Substitutions in a nanobody against a bacterial FMN-binding domain-containing protein

The chemical problem at this site is its mixed surface. The target, a bacterial FMN-binding domain-containing protein, presents leucines, alanines, a proline and a phenylalanine alongside an aspartate, a glutamine, threonines and exposed backbone. A binder has to cover nonpolar patches while finding partners for the polar groups it takes away from water.

The target sequence is: MSRPLPSPWLAVPLLVTPLAAQATQYLSIEQAQRLLFPTGTGYAAEAVELTAEQVRAIEQASDTRVVNRKPKVWRAMAGDTLLGHLFVDQVYGKHEFITYALAVTADGQVAGVEILDYRETHGDQVRQPRWRAQFLGKDASDAVKLGRDIQNISGATLSCRHLTDGVRRLLATHRALLGAAP

The starting nanobody is: QVQLVESGGGLVQAGGSLRLSCAASRRISDFIIMAWFRQAPGKEREFVAKIITLNGGITYGDSVKGRFTISRDNAEYLVYLQMDSLKPEDTAVYYCAAAEYYYASGRAELYDYWGQGTQVTVSS

Predicted starting complex, target first:
């Protein structure tokens, strides 16, 4: 009797993209969704385009520039329960962009920050869990400024500043679009 | 197996103070969020205060901000709620709760562990 061809262990070459396709990437968007909202059962992309008024409100509230009027946003759900929203954004490091995800709770607080892609040779200390933990619980009314409520990392100042500005901008974006109750 | 046990409730006159305690069967740092909620008769459970265990970040509900203080002990098995300037509107059953995920935030339906509650009654 020949053995069944599809042993579970043989039928999965999985494959894998051995992640060699991710050699310059720490996390995919899908991995960030599961990491930041692990009880989620669905992650729906939101088609969002900021109006000129929303752009002005975000820029005034965050003291940053809005370059992209179509932010990447996913709604995270557990069944019919809204868990929050995941934003994916890029900021400039010294020579390369940094891609990061921000999880925001339904009531407008940071639930997590993850670095998805960091291609620079310096400043990657912003990946440290303790540095990123400083953002937990921040909302659009907090300063979210390097040197005030967010401590710098020596040797990583540009990355720390630009990520901190990005988080502040996205909190203002969440408030403008997705309606955390005042 | 997680157990949370509240104590310190009772009857107090308006303007008075009480301190609630929540004894946890594990270290507070084993949870992501420790929180207090309250429920008055006929009302939904209301967020009172939380502390994020990793960074010590504290949030208060608007109705108690400036009057209540959440804290934890050095041994990390107790969470406190100091309640000052109490009003009749603070009359409720107070619950200690813990969450395993940051997105629980101030939303009672997303908390994983609950105490049985302690009654606080504020007379006018």

Numbering runs sequentially along each chain, with no antibody scheme. Every structure and outcome here comes from computation rather than measurement. Each trial alters the template, meaning the best design so far, and substitutions always refer to the binder.

Once N55R is introduced in CDR2, the predicted interaction weakens sharply. The binder's Asn55 hydrogen-bonds to the backbone of target Ala133 and Leu136, where a helix gives way to a loop. The arginine variant yields no reliable pose, so its contacts are unknown, but a long, charged side chain is plausibly a poor stand-in for a short amide.

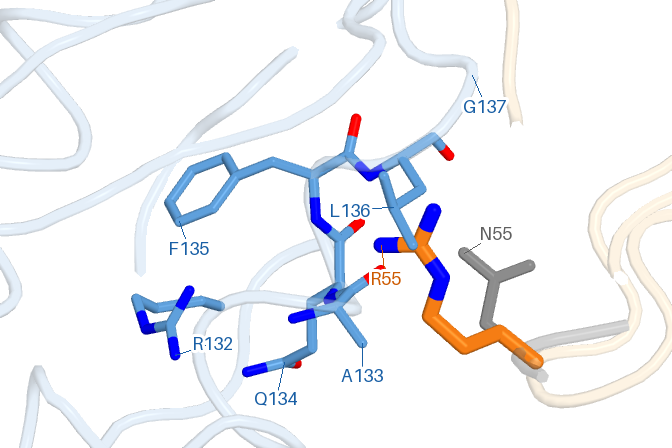
N55R laid onto the earlier pose near target Ala133 and Leu136, with the old side chain gray, the new one orange and target residues blue. Here and below, any dashes link polar atoms that lie close in one sampled model; only those that persist from model to model count as bonds in the text.

G106D, in CDR3, has essentially no predicted effect on binding. The binder's Gly106 makes a backbone hydrogen bond to target Asp107. With aspartate, the nanobody adopts a different pose, in which the new side chain only grazes target Gln25. Repulsion between the acids could explain the move, so the tie says little about whether aspartate suits the original site. The template keeps glycine.

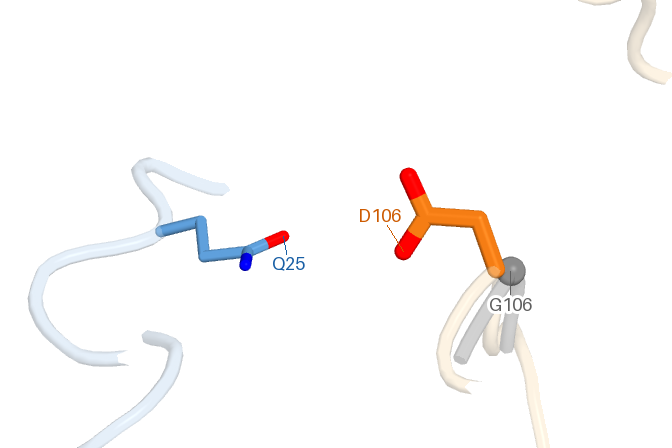
G106D near target Gln25, with the old binder laid onto the new pose.

Predicted binding with L110R worsens greatly. Leu110, in the binder's CDR3, rests against Leu83 on a target strand, and with arginine the complex cannot be modelled with confidence. The likely cost is putting a charge where nonpolar side chains had shielded each other from water.

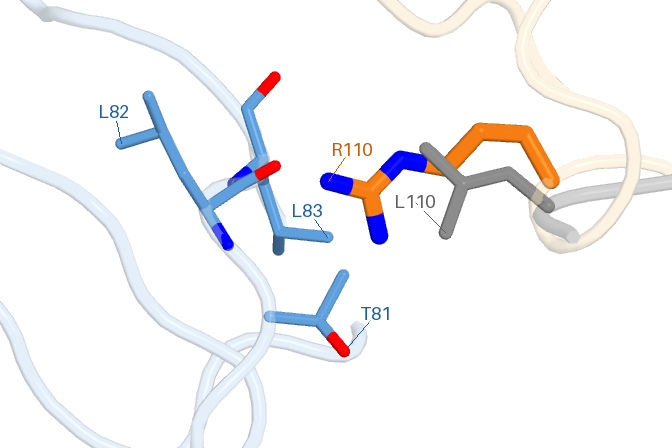
L110R laid onto the earlier pose beside target Thr81, Leu82 and Leu83.

The Y102R variant underperforms the template in the prediction. The binder's Tyr102, also in CDR3, lies against target Ala111 and Leu136. Arginine finds no lasting contact and the pose changes, which suggests that the ring helps seat the loop on this nonpolar patch.

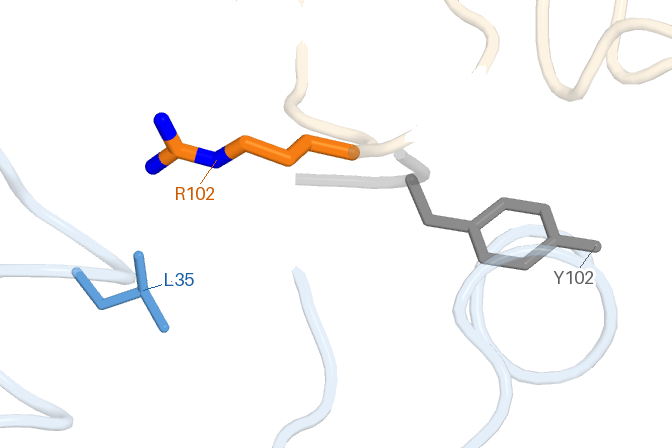
Y102R near target Leu35, with the old binder laid onto the new pose.

With Y103R, the nanobody is expected to associate far less readily than the template. Its CDR3 Tyr103 packs against target Phe37, Pro38 and Leu83, and hydrogen-bonds to both the side chain and backbone of target Thr39. No trustworthy pose emerges with arginine, whose length or positive charge may be hard to accommodate here.

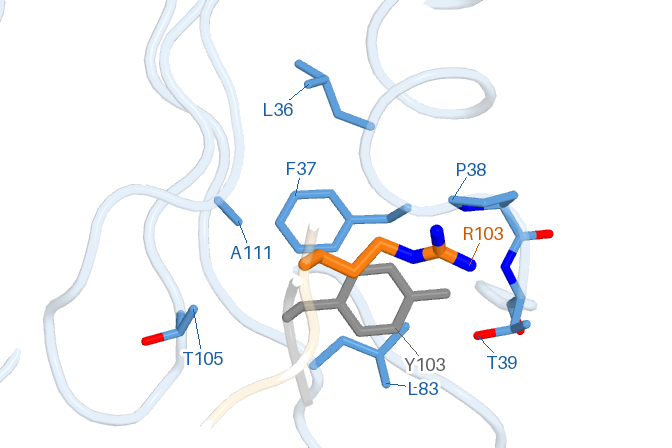
Y103R laid onto the earlier pose among target Phe37, Pro38, Thr39 and Leu83.

Once G106K is in place, the modelled interaction strengthens. Where glycine offered only a backbone hydrogen bond, the binder's Lys106 lies along target Asp107 and forms a salt bridge with it. Pairing with that loop's negative charge is the probable source of the gain, and this variant becomes the template.

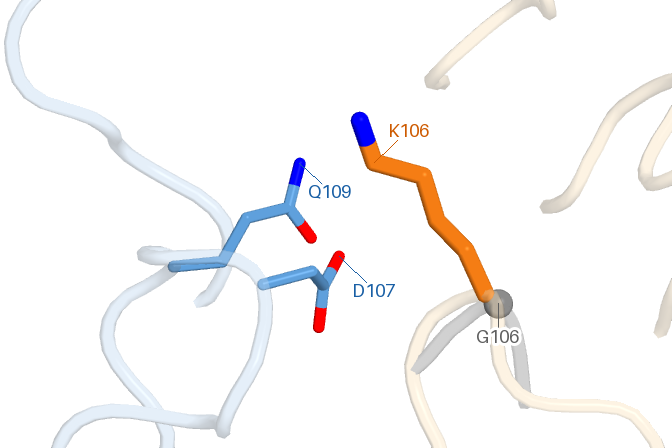
G106K beside target Asp107 and Gln109.

The computed effect of N55L is strongly unfavorable, and the pose becomes too uncertain to interpret. Leucine is close to asparagine in size, but its side chain cannot hydrogen-bond to the backbone of target Ala133 and Leu136. Together with N55R, this suggests that the position needs both compactness and polarity.

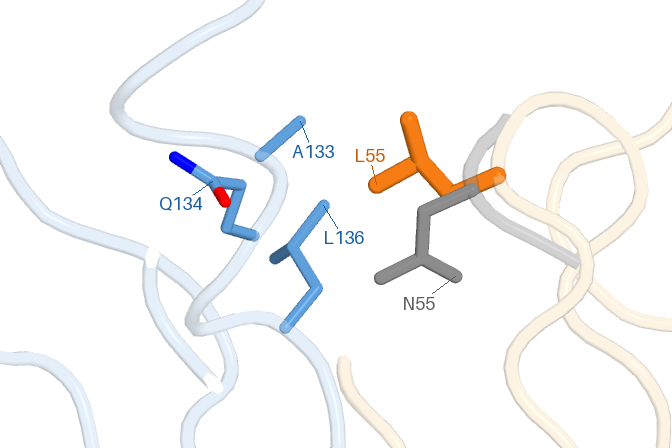
N55L laid onto the earlier pose near target Ala133, Gln134 and Leu136.

Predicted binding with Y103E holds about level. The binder's Glu103 still touches target Phe37 and Leu83 and hydrogen-bonds to Thr39, although it gives up the contacts with Pro38 and the Thr39 backbone. An aromatic ring therefore seems dispensable, at least with the binder's Lys106 present. Glutamate may preserve enough of tyrosine's role where arginine does not, though arginine was tried on an earlier template. With no gain, tyrosine stays.

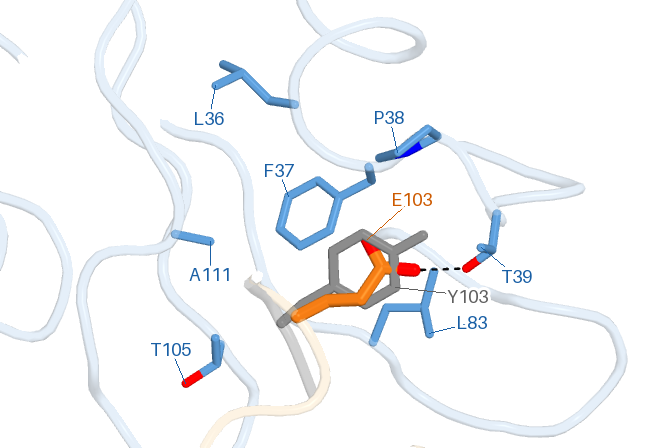
Y103E among target Phe37, Pro38, Thr39 and Leu83.

The S105N variant is computed to fall far short of the template. Ser105, in the binder's CDR3, sits against target Thr105 and hydrogen-bonds to target Asp107 and Gln109. Asparagine keeps those interactions and adds a hydrogen bond to Thr105, but the binder's neighboring Lys106 stops packing against Asp107. The larger side chain may disturb the loop's fit, though the contacts alone hardly account for so large a drop.

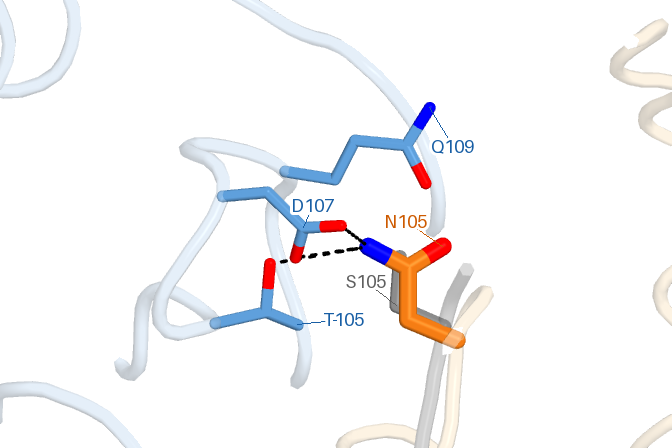
S105N beside target Thr105, Asp107 and Gln109.

With I32A, in CDR1, the nanobody is predicted to associate more readily than the template. Neither isoleucine nor alanine makes a persistent contact with the target, so the contacts do not explain the gain. An indirect effect on how the loops settle is possible. The new template carries I32A/G106K.

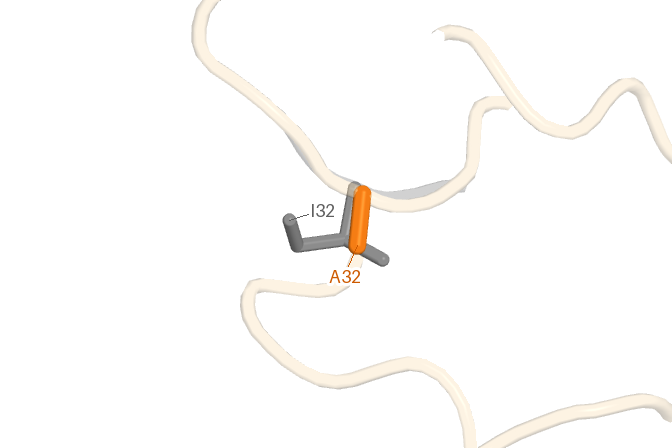
I32A, with no target residue close enough to be drawn.

Once S105Y is introduced, the predicted interaction becomes much weaker. Tyrosine leans on target Asp107 and Gln109 and keeps the hydrogen bond to Gln109, but loses serine's bond to Asp107 and its contact with target Thr105. The binder's Lys106 and Arg107 also stop packing against target Asp107 and Ala106, respectively. The bulky ring appears to push its neighbors out of place.

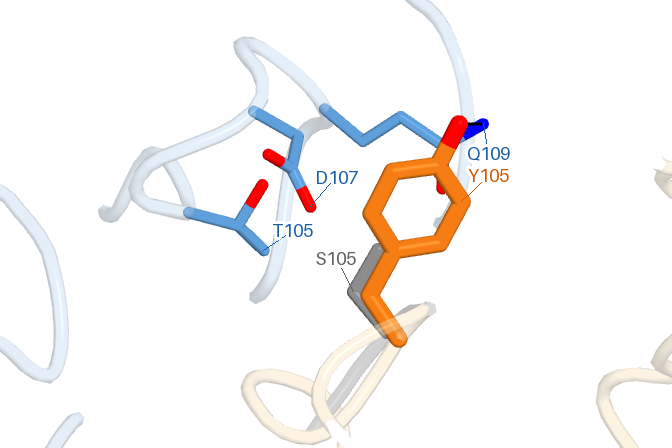
S105Y beside target Thr105, Asp107 and Gln109.

S105N, now tried with I32A present, has a strongly unfavorable predicted effect. Asparagine touches target Thr105 and hydrogen-bonds to it and to Asp107, but serine's bond to target Gln109 is gone. The binder's Lys106 and Arg107 lose the same packing as with tyrosine. That even a modest enlargement disturbs the adjacent residues points to a tight size limit.

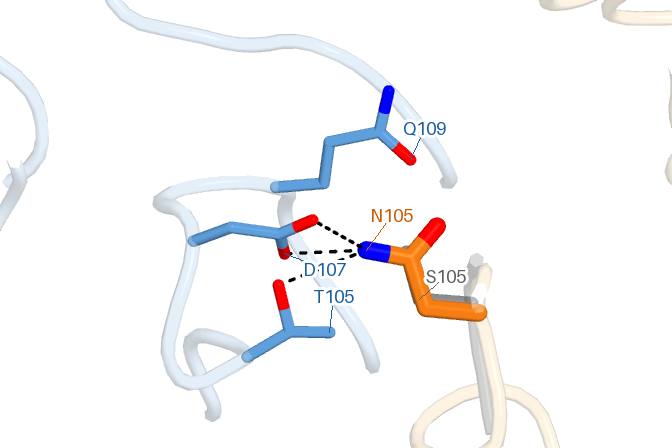
S105N in the I32A background, beside target Thr105, Asp107 and Gln109.

Modelled binding with K106R stays about the same. Like lysine, arginine lies against target Asp107 and forms the salt bridge, and it adds a hydrogen bond to that residue's backbone without evident benefit. A positive charge on a long side chain seems to be the useful feature. The template keeps lysine.

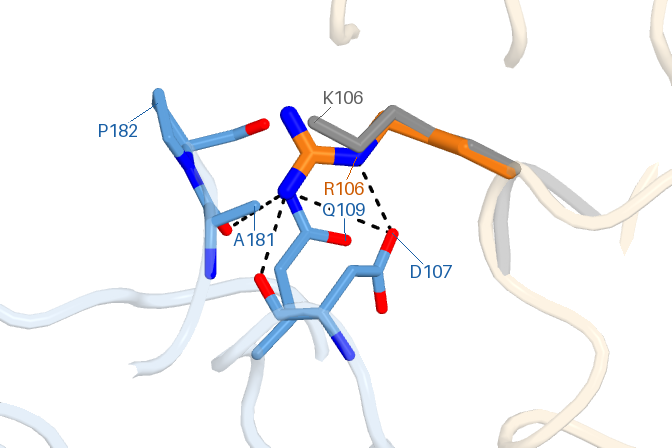
K106R with target Asp107, Gln109, Ala181 and Pro182.

The Y102K variant performs far below the template in the prediction. Lysine still reaches target Leu136 but loses tyrosine's contact with target Ala111. As with arginine, a flexible, charged side chain probably covers this nonpolar patch less well than a broad ring.

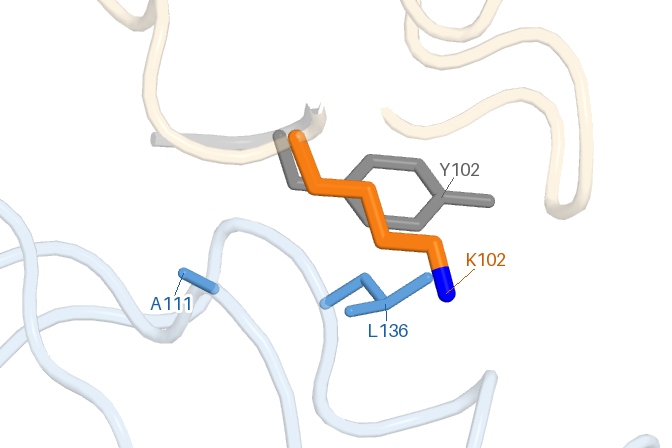
Y102K beside target Ala111 and Leu136.

With Y101A, the nanobody is expected to associate less readily than the template. The binder's Tyr101, in CDR3, rests on Pro38 and Thr39 in a target loop, whereas alanine makes no stable contact. Aromatic rings stack well on proline, and a methyl group is presumably too short to replace that surface.

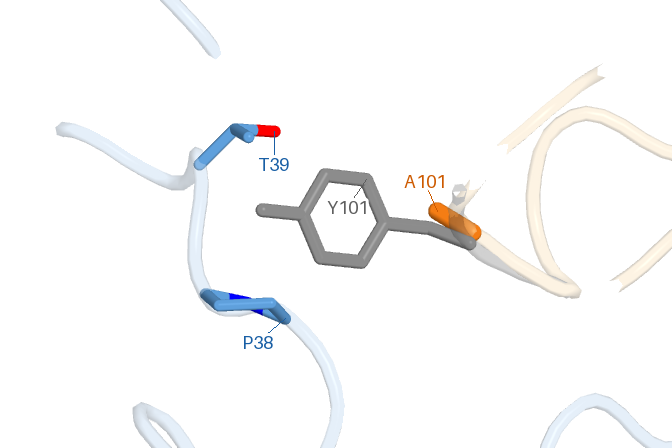
Y101A beside target Pro38 and Thr39.

The best design overall is I32A/G106K, which has a confidently modelled interface and is predicted to bind far better than the starting nanobody. Its sequence is: QVQLVESGGGLVQAGGSLRLSCAASRRISDFAIMAWFRQAPGKEREFVAKIITLNGGITYGDSVKGRFTISRDNAEYLVYLQMDSLKPEDTAVYYCAAAEYYYASKRAELYDYWGQGTQVTVSS

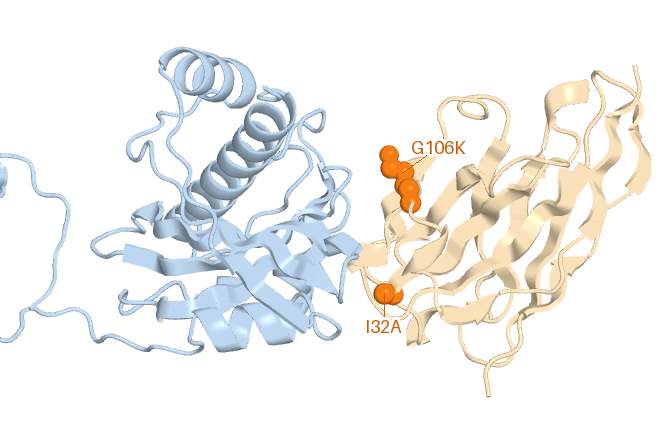
The whole final complex, with the target pale blue, the binder pale orange and the side chains that differ from the start as orange spheres.

For this target, the predictions favor an interface carried by CDR3 and supported by CDR2. On the nonpolar side, they favor tyrosine at binder position 101 against target Pro38, tyrosine at 102 over target Ala111 and Leu136, and leucine at 110 against target Leu83. Binder position 103 does well with tyrosine or glutamate, each of which packs on target Phe37 and Leu83 while hydrogen-bonding to Thr39.

On the polar side, they favor a compact amide at binder position 55 for the target's backbone, a small serine at 105, and lysine or arginine at 106 to pair with target Asp107. Alanine is preferred to isoleucine at binder position 32, for reasons that remain unclear. The binder's Lys50 and Thr59 hydrogen-bond to target Gln109, its Ile52 and Leu54 cover target Leu136, and its Arg107 bonds to the backbone of target Leu82, but none of these is varied, so their importance is untested.

The predictions argue against positive charge at binder positions 55, 102, 103 and 110, a nonpolar replacement at 55, trimming the ring at 101, and enlarging 105, even when the larger side chain offers a new hydrogen bond.